# Molecular recognition of a Microcella sugar epimerase by a minibinder

The target is a sugar epimerase from Microcella, possibly a single domain of it.

Target sequence: MFAAGAGEGSGAERKLTLDRDGAILLADAAVQAGVRRYVMVSARRADTFDPDSDDVFQVYLRAKSEADAAVRAHDDLDWTIVRPGGLTNDEGTGRVQVGDDVFGTIPRADVAAVLYALLVTGRGVGAQFELVSGDTPIAEAVAGL

Starting binder: GRGFLAVASKDRPAVVYFPSPNKKELQEILFAILKANPDIKVVQGFWGDDEPVPSKEEMLKVIEEALNQ

This is the structural model for those sequences.
Amino acid sequence: MFAAGAGEGSGAERKLTLDRDGAILLADAAVQAGVRRYVMVSARRADTFDPDSDDVFQVYLRAKSEADAAVRAHDDLDWTIVRPGGLTNDEGTGRVQVGDDVFGTIPRADVAAVLYALLVTGRGVGAQFELVSGDTPIAEAVAGL
Amino acid sequence: GRGFLAVASKDRPAVVYFPSPNKKELQEILFAILKANPDIKVVQGFWGDDEPVPSKEEMLKVIEEALNQ
Repeated sequence: MFAAGAGEGSGAERKLTLDRDGAILLADAAVQAGVRRYVMVSARRADTFDPDSDDVFQVYLRAKSEADAAVRAHDDLDWTIVRPGGLTNDEGTGRVQVGDDVFGTIPRADVAAVLYALLVTGRGVGAQFELVSGDTPIAEAVAGL
Repeated sequence: GRGFLAVASKDRPAVVYFPSPNKKELQEILFAILKANPDIKVVQGFWGDDEPVPSKEEMLKVIEEALNQ
């Protein structure tokens, strides 16, 4: 069924909604497979969206916020939600800042290193945190979750 | 595109969901994980911008492939 505001004419909004739907279906698939560990990359300040805005970035934040909420509702997952700041192609530094309201960017290589640390240590279950470049070694930041 | 990684570590299997419009970006994250621990088994699921979101059954198959490696 065609709906102009939600259809192909607003492609960016639809793509972002489809990304949210993917997170929900993948969480369900993980549960069905018996895999409890679920780590999702979301976005810094996802919950700050303006619900009355159809600006592309606000729709993006809303989709991330809704995906995060759906994952947090899973009592059958050992979930972690990582909310990085703006991703860059800079060389990784190995040092980050985690928190609830941090500001900045982060190299993709450092996001990857955080994801790896979460997987190998098992830390961060039930944690949602923002992640940017900073002064804390990644191993220390992950250990404090 | 969009993607996820099904990861089977030595001790703990996991799913990592990193929705990205850039397939190369997801592959760079994958390569960084594998570089840090080459014993981790990883299977990727991807879908393009003009493709429907994979069904739960399709995603499950990717996860099960990783578990059986």

All structures and effects described here are computed, and none has been confirmed by experiment.

## 1. Y17G and L67F

Binder Tyr17, on the second strand, lies against target Gly22, Ala23, Leu26 and Met40 and hydrogen-bonds to the Asp19 backbone. Binder Leu67, on the second helix, touches target Val35. The mutant is predicted to bind worse than the parent (the best design so far, here the starting binder).

Gly17 keeps the backbone pairing with target Val39 and Val41 but loses every side-chain contact, while Phe67 still meets Val35. The space left by the ring is the likelier cause.

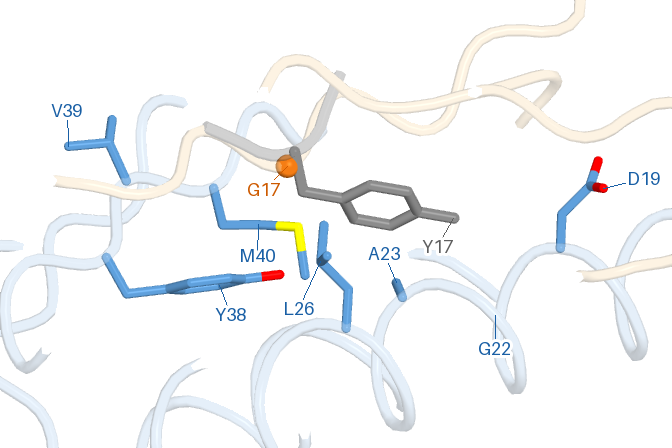
Y17G near target Gly22, Ala23, Leu26 and Met40, with the old side chain gray, the new one orange and target residues blue. The close-ups each come from a single predicted structure, whose polar contacts are dashed; the text goes by what most predictions agree on, which may be fewer bonds.

## 2. F4I and Y17V

Binder Phe4, on the first strand, touches target Leu26, as does the ring of Tyr17. Predicted binding is worse with these edits.

Ile4 keeps its contact. Val17 reaches target Leu26, Tyr38 and Met40 but not Asp19, Gly22 or Ala23, so it is probably too short, although F4I may contribute.

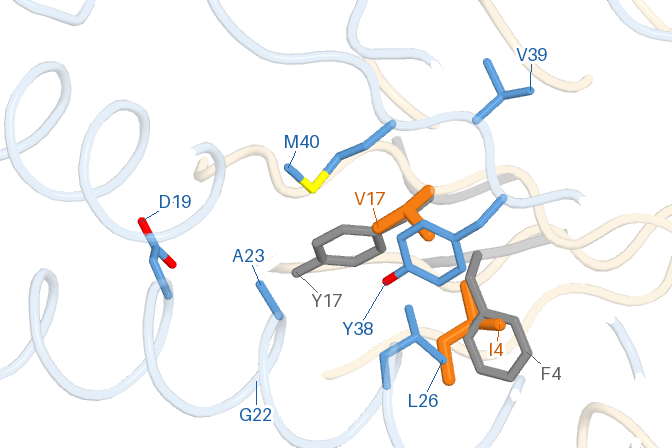
Y17V and F4I near target Gly22, Ala23, Leu26 and Met40.

## 3. V53L and K56M

Binder Val53, in a loop, touches target Leu18. Lys56, on the second helix, lies along target Asp28 and Ala29 and hydrogen-bonds to Gln32. The mutant is predicted to bind about as well as the parent, which is retained.

Leu53 adds target Asp21 and Gly22, while Met56 trades the Gln32 bond for contact with Leu25. The extra packing may simply offset the lost polar interaction.

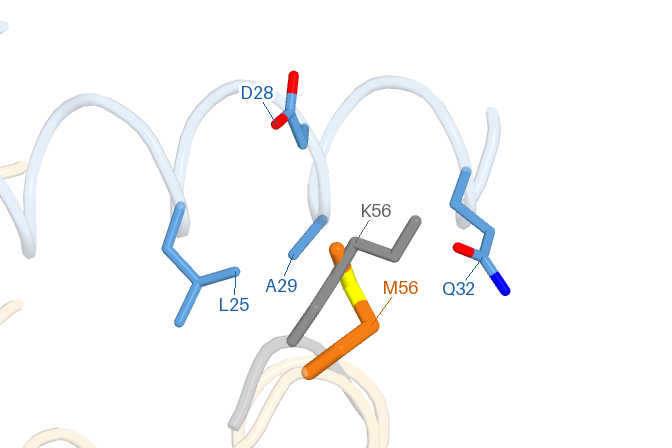
K56M beside target Leu25, Asp28, Ala29 and Gln32.

## 4. Y17I

This edit alone replaces the binder ring that spans target Gly22, Ala23, Leu26 and Met40. The mutant is predicted to bind worse.

Ile17 touches target Ala23, Leu26, Tyr38 and Met40 and keeps the strand pairing, but misses Gly22 and the Asp19 backbone. Hydrophobicity seems insufficient without the length and flat shape of a ring.

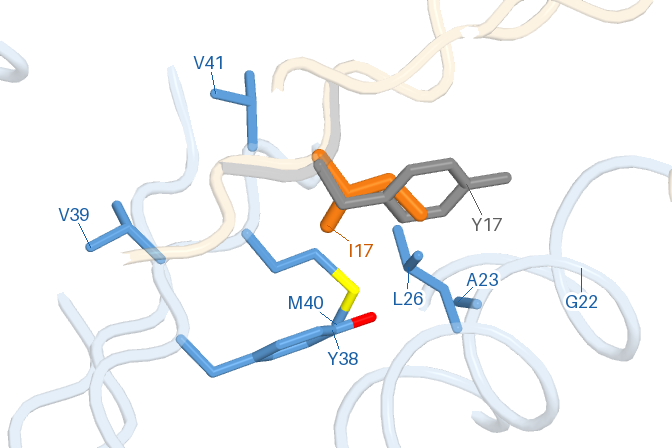
Y17I among target Gly22, Ala23, Leu26 and Met40.

## 5. P19A and G45R

Binder Pro19, just past the second strand, touches target Asp19. Gly45, on the third strand, has no lasting target contact. Together the edits are predicted to improve binding, and the mutant becomes the parent.

Ala19 makes a backbone hydrogen bond to target Lys64, and binder Tyr17 gains Tyr38, while Arg45 stays off the interface. Removing proline may relax the strand's end, and replacing glycine may steady the sheet, but the effects cannot be separated.

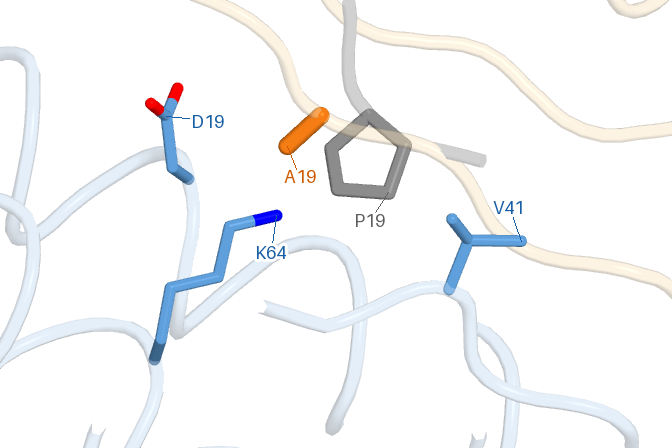
P19A near target Asp19, Val41 and Lys64.

## 6. G1Q

Gly1, at the binder's N terminus, makes no stable contact with the target. Predicted binding is essentially unchanged, and the edit is dropped.

Gln1 finds no partner either, as might be expected of a free chain end.

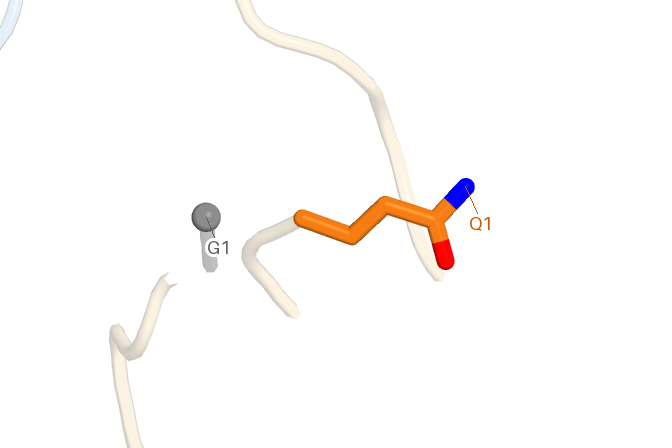
G1Q, with no target residue close enough to be drawn.

## 7. K23L and I33L

Both positions lie on the binder's first helix, where Lys23 has no consistent target contact and Ile33 only grazes target Ala112. This mutant is predicted to bind better, and both edits are carried forward.

Leu33 rests against target Ala112 and Tyr116, while Leu23 remains out of contact. Leucine suits a helix better than isoleucine and may fit this nonpolar patch more closely, though K23L could help indirectly.

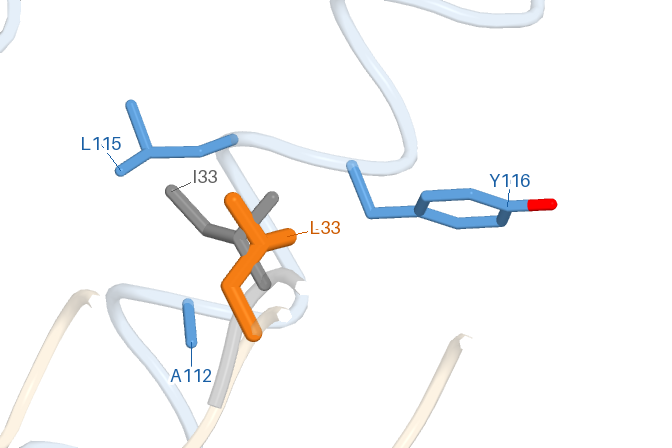
I33L facing target Ala112, Leu115 and Tyr116.

## 8. P13W and I63K

Binder Pro13, in the loop before the second strand, touches target Val35. Ile63, on the second helix, covers target Ala29, Ala30 and Ala33. The prediction is for far worse binding.

Trp13 still meets Val35, but Lys63 only brushes Ala33, and binder Val15 loses target Leu26 and Ala30. An alanine patch offers a charged group no partner, which makes lysine the likelier culprit, although losing proline may also unsettle the loop.

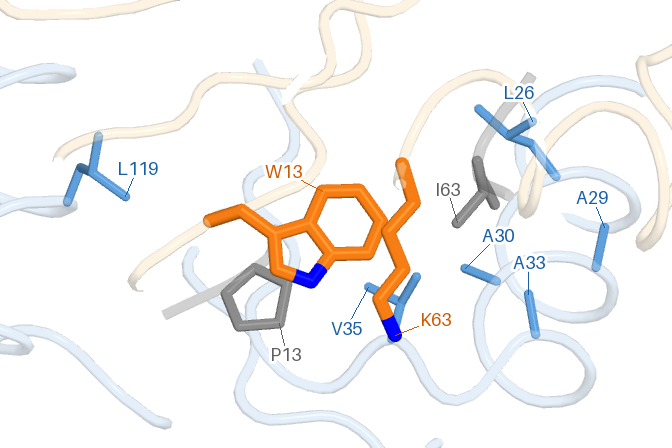
I63K and P13W near target Ala29, Ala30, Ala33 and Val35.

## 9. V15L and L33I

Binder Val15, on the second strand, sits against target Leu26, Ala30 and Tyr38 and pairs by its backbone with Arg37 and Val39. Leu33 touches target Ala112 and Tyr116. The mutant is predicted to bind worse than the parent.

Leu15 keeps the same partners, while Ile33 exchanges Tyr116 for Leu115. Binder Met59 loses target Gly22 and Ile63 loses Ala30, so the larger residue at 15 may push the second helix outward. Reversing I33L could also account for the decline.

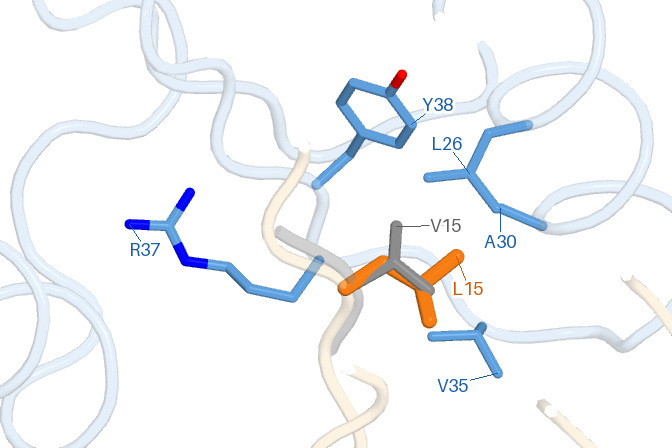
V15L against target Leu26, Ala30 and Tyr38.

## 10. E28Q

Binder Glu28, on the first helix, forms a salt bridge with target Arg108. The edit makes little difference to predicted binding and is not kept.

Gln28 still lies against Arg108 and hydrogen-bonds to it, so a neutral polar group appears to serve as well as a charge.

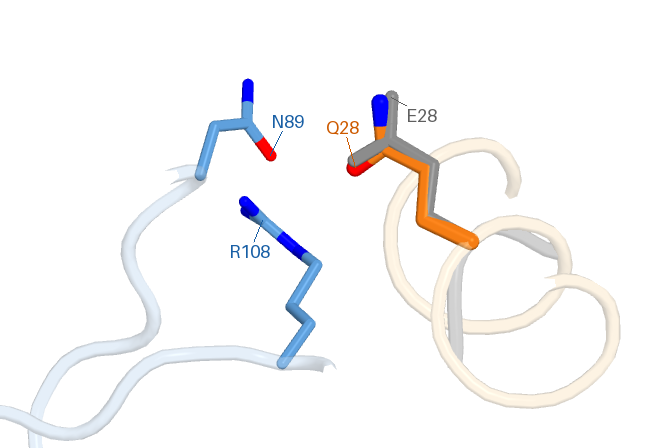
E28Q near target Asn89 and Arg108.

## 11. W47L

Binder Trp47, on the third strand, has no persistent contact with the target. The mutant is predicted to bind far worse.

Leu47 just reaches target Leu18, and binder Tyr17 loses a hydrogen bond that it makes to the target's Ala23 backbone in the parent. These small shifts hardly explain so large a loss. Tryptophan may instead support the binder's own fold.

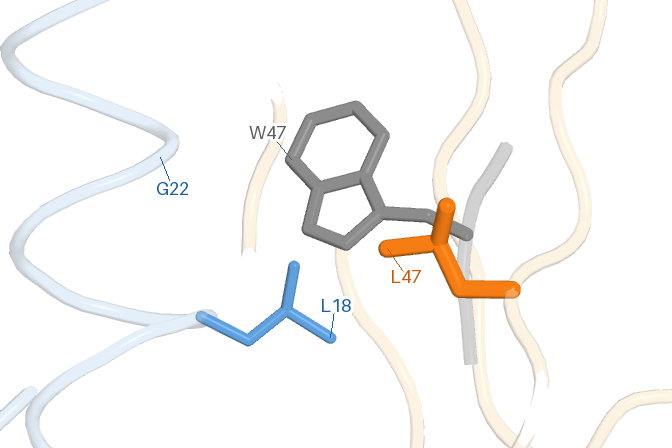
W47L near target Leu18 and Gly22.

## 12. R12N and A19E

Binder Arg12, in a loop, touches target Thr121 and hydrogen-bonds to the Val120 backbone. Ala19 touches target Asp19 and bonds through its backbone to Lys64. Binding is predicted to stay about level, so the parent stands.

Asn12 only skims target Leu119. Glu19 gains a backbone hydrogen bond with target Val41 but brings a like charge near Asp19. Gains and losses may cancel, and neither of the original hydrogen bonds looks essential.

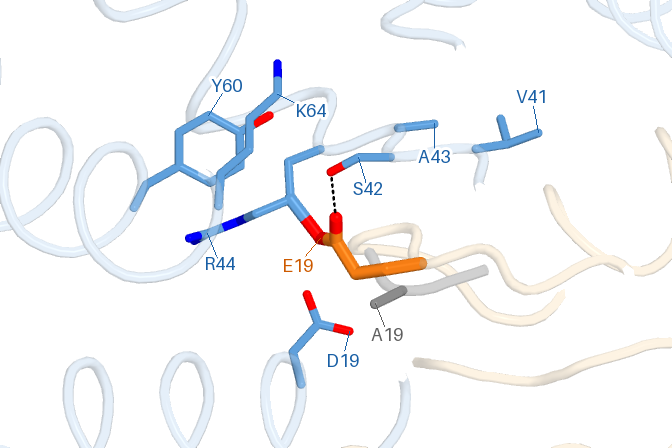
A19E near target Asp19, Val41 and Lys64.

## 13. F18W and M59L

Binder Phe18, on the second strand, contacts target Val41 and Leu115. Met59, on the second helix, lies across target Gly22, Leu25 and Leu26. These edits lower the predicted affinity.

Trp18 adds target Val111, whereas Leu59 no longer reaches Gly22. Binder Val15 also loses target Ala30, and Tyr17 its bond to Ala23. The larger ring may displace the strand, or leucine may lack the reach of methionine.

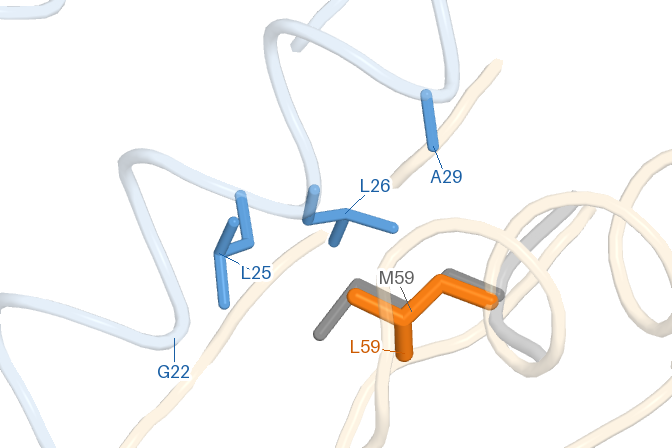
M59L over target Gly22, Leu25 and Leu26.

## 14. V15R and K56S

Binder Val15 nestles among target Leu26, Ala30 and Tyr38, while Lys56 meets target Asp28, Ala29 and Gln32. Far worse binding is predicted for this mutant.

No reliable pose emerges, so the new contacts are unknown. A long, charged arginine probably cannot fit the nonpolar space that holds valine, though shortening residue 56 may add to the loss.

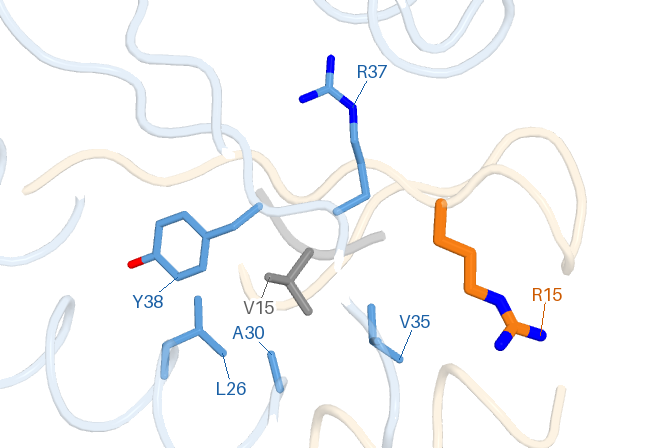
V15R laid onto the parent's pose, near target Leu26, Ala30 and Tyr38.

## 15. A14W and F18L

On the binder's second strand, Ala14 touches target Arg37, and Phe18 touches Val41 and Leu115. The pair is predicted to bind worse than the parent.

Trp14 spreads across target Arg37, Val39, Leu115 and Leu119, but Leu18 keeps only Val41. Binder Val15 loses target Ala30, and Val16 loses Leu119. Tryptophan may gain its contacts at its neighbors' expense, while the smaller residue at 18 may leave a gap.

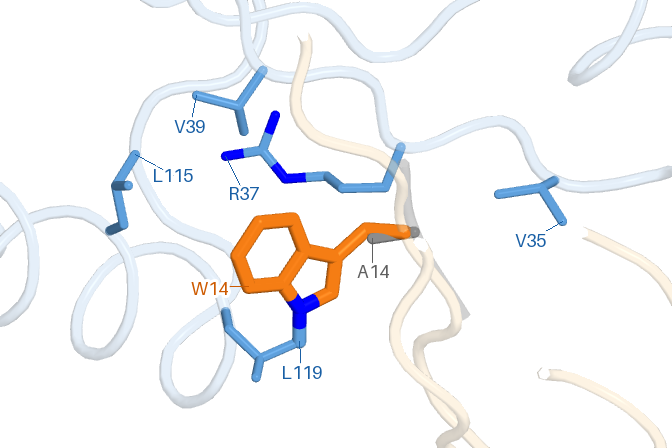
A14W beside target Arg37, Val39, Leu115 and Leu119.

## 16. A32P

Binder Ala32, on the first helix, lies in marginal contact with target Ala109 and Ala112. The mutant is predicted to bind better and takes over as the parent.

Pro32 makes no lasting target contact itself. However, binder Leu23 now reaches target Val41, and Leu26 reaches Arg108 and Val111, while Glu28 loses its salt bridge and Asn37 its packing against Tyr116. Proline usually disrupts helices, and here it may bend or reposition one so that its leucines face the target.

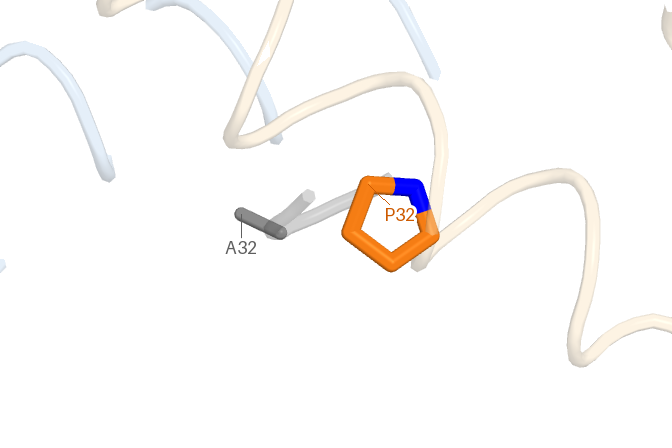
A32P, with the old binder laid onto the new pose and no target residue close enough to be drawn.

## 17. A14V and M59A

Binder Ala14 adjoins target Arg37, and Met59 covers target Gly22, Leu25 and Leu26. Predicted binding weakens.

Val14 adds target Leu119, but Ala59 retains only faint contact with Leu26 and Ala29. Lost packing at 59 is the likelier cause, although extra bulk at 14 is not ruled out.

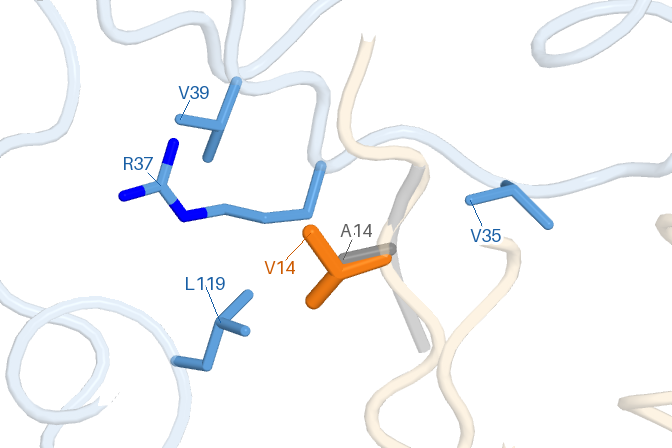
A14V near target Arg37, Val39 and Leu119.

## 18. Y17F and L67M

Binder Tyr17 touches target Gly22, Ala23, Leu26, Tyr38 and Met40 and hydrogen-bonds to the Asp19 and Ala23 backbones. Leu67 meets target Val35. The mutant is predicted to bind much like the parent, which remains in place.

Phe17 keeps the packing and strand pairing without the hydroxyl's bonds, and Met67 still touches Val35. Set beside the glycine, valine and isoleucine mutants, this suggests that the ring matters more than the hydroxyl.

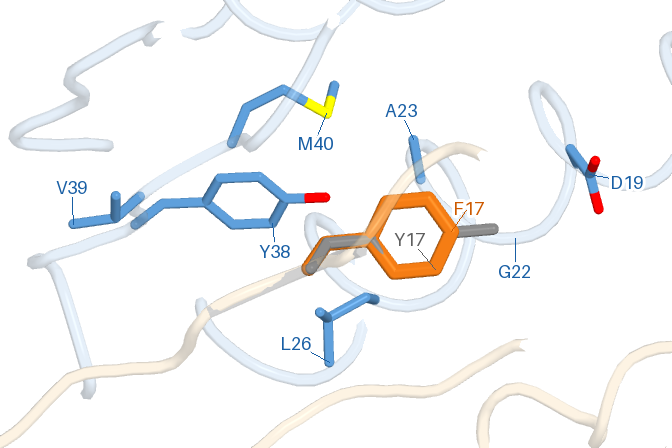
Y17F among target Gly22, Ala23, Leu26, Tyr38 and Met40.

## What the target wants from a binder

The best design is mutant 16, which carries P19A, K23L, A32P, I33L and G45R and is predicted to bind far better than the starting binder.

Final binder: GRGFLAVASKDRPAVVYFASPNLKELQEILFPLLKANPDIKVVQRFWGDDEPVPSKEEMLKVIEEALNQ

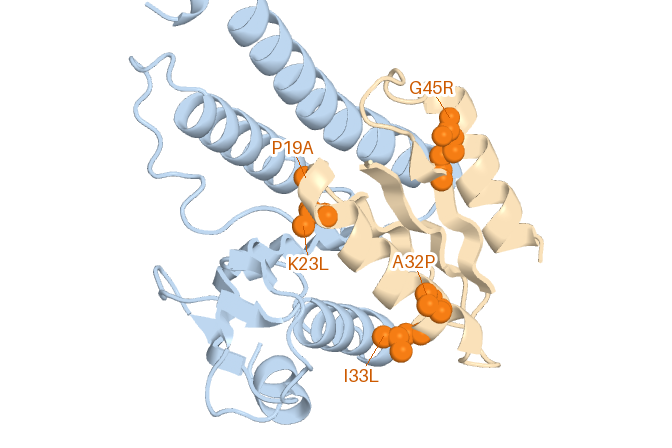
The final complex, with the target pale blue, the binder pale orange and side chains that differ from the start shown as orange spheres.

The predictions favor a binder strand paired with target Arg37, Val39 and Val41. It works best with an aromatic ring at 17, over target Gly22, Ala23, Leu26 and Met40, and a compact nonpolar residue at 15. Alanine at 14 and phenylalanine at 18 also appear preferable, though their replacements come only in paired edits.

Nonpolar helix faces flank this strand. On one side, the predictions favor a long, flexible Met59 over target Gly22, Leu25 and Leu26, and a hydrophobic Ile63 on the alanine patch. On the other, with proline at 32, binder Leu26, Ile29, Leu30 and Leu34 cover the target helix from Arg108 to Leu119. Leu33 is no longer among the final contacts, so its role may have changed.

Binder Arg2, Glu25 and Asp50 form salt bridges with target Asp19, Arg108 and Lys15, but their worth is untested. Polar contacts at 12, 28 and 56 appear replaceable.

The predictions argue against losing the ring at 17, placing charge at 15 or 63, shortening residue 59 or crowding the paired strand. They also favor keeping Trp47, which seems to matter without steadily touching the target.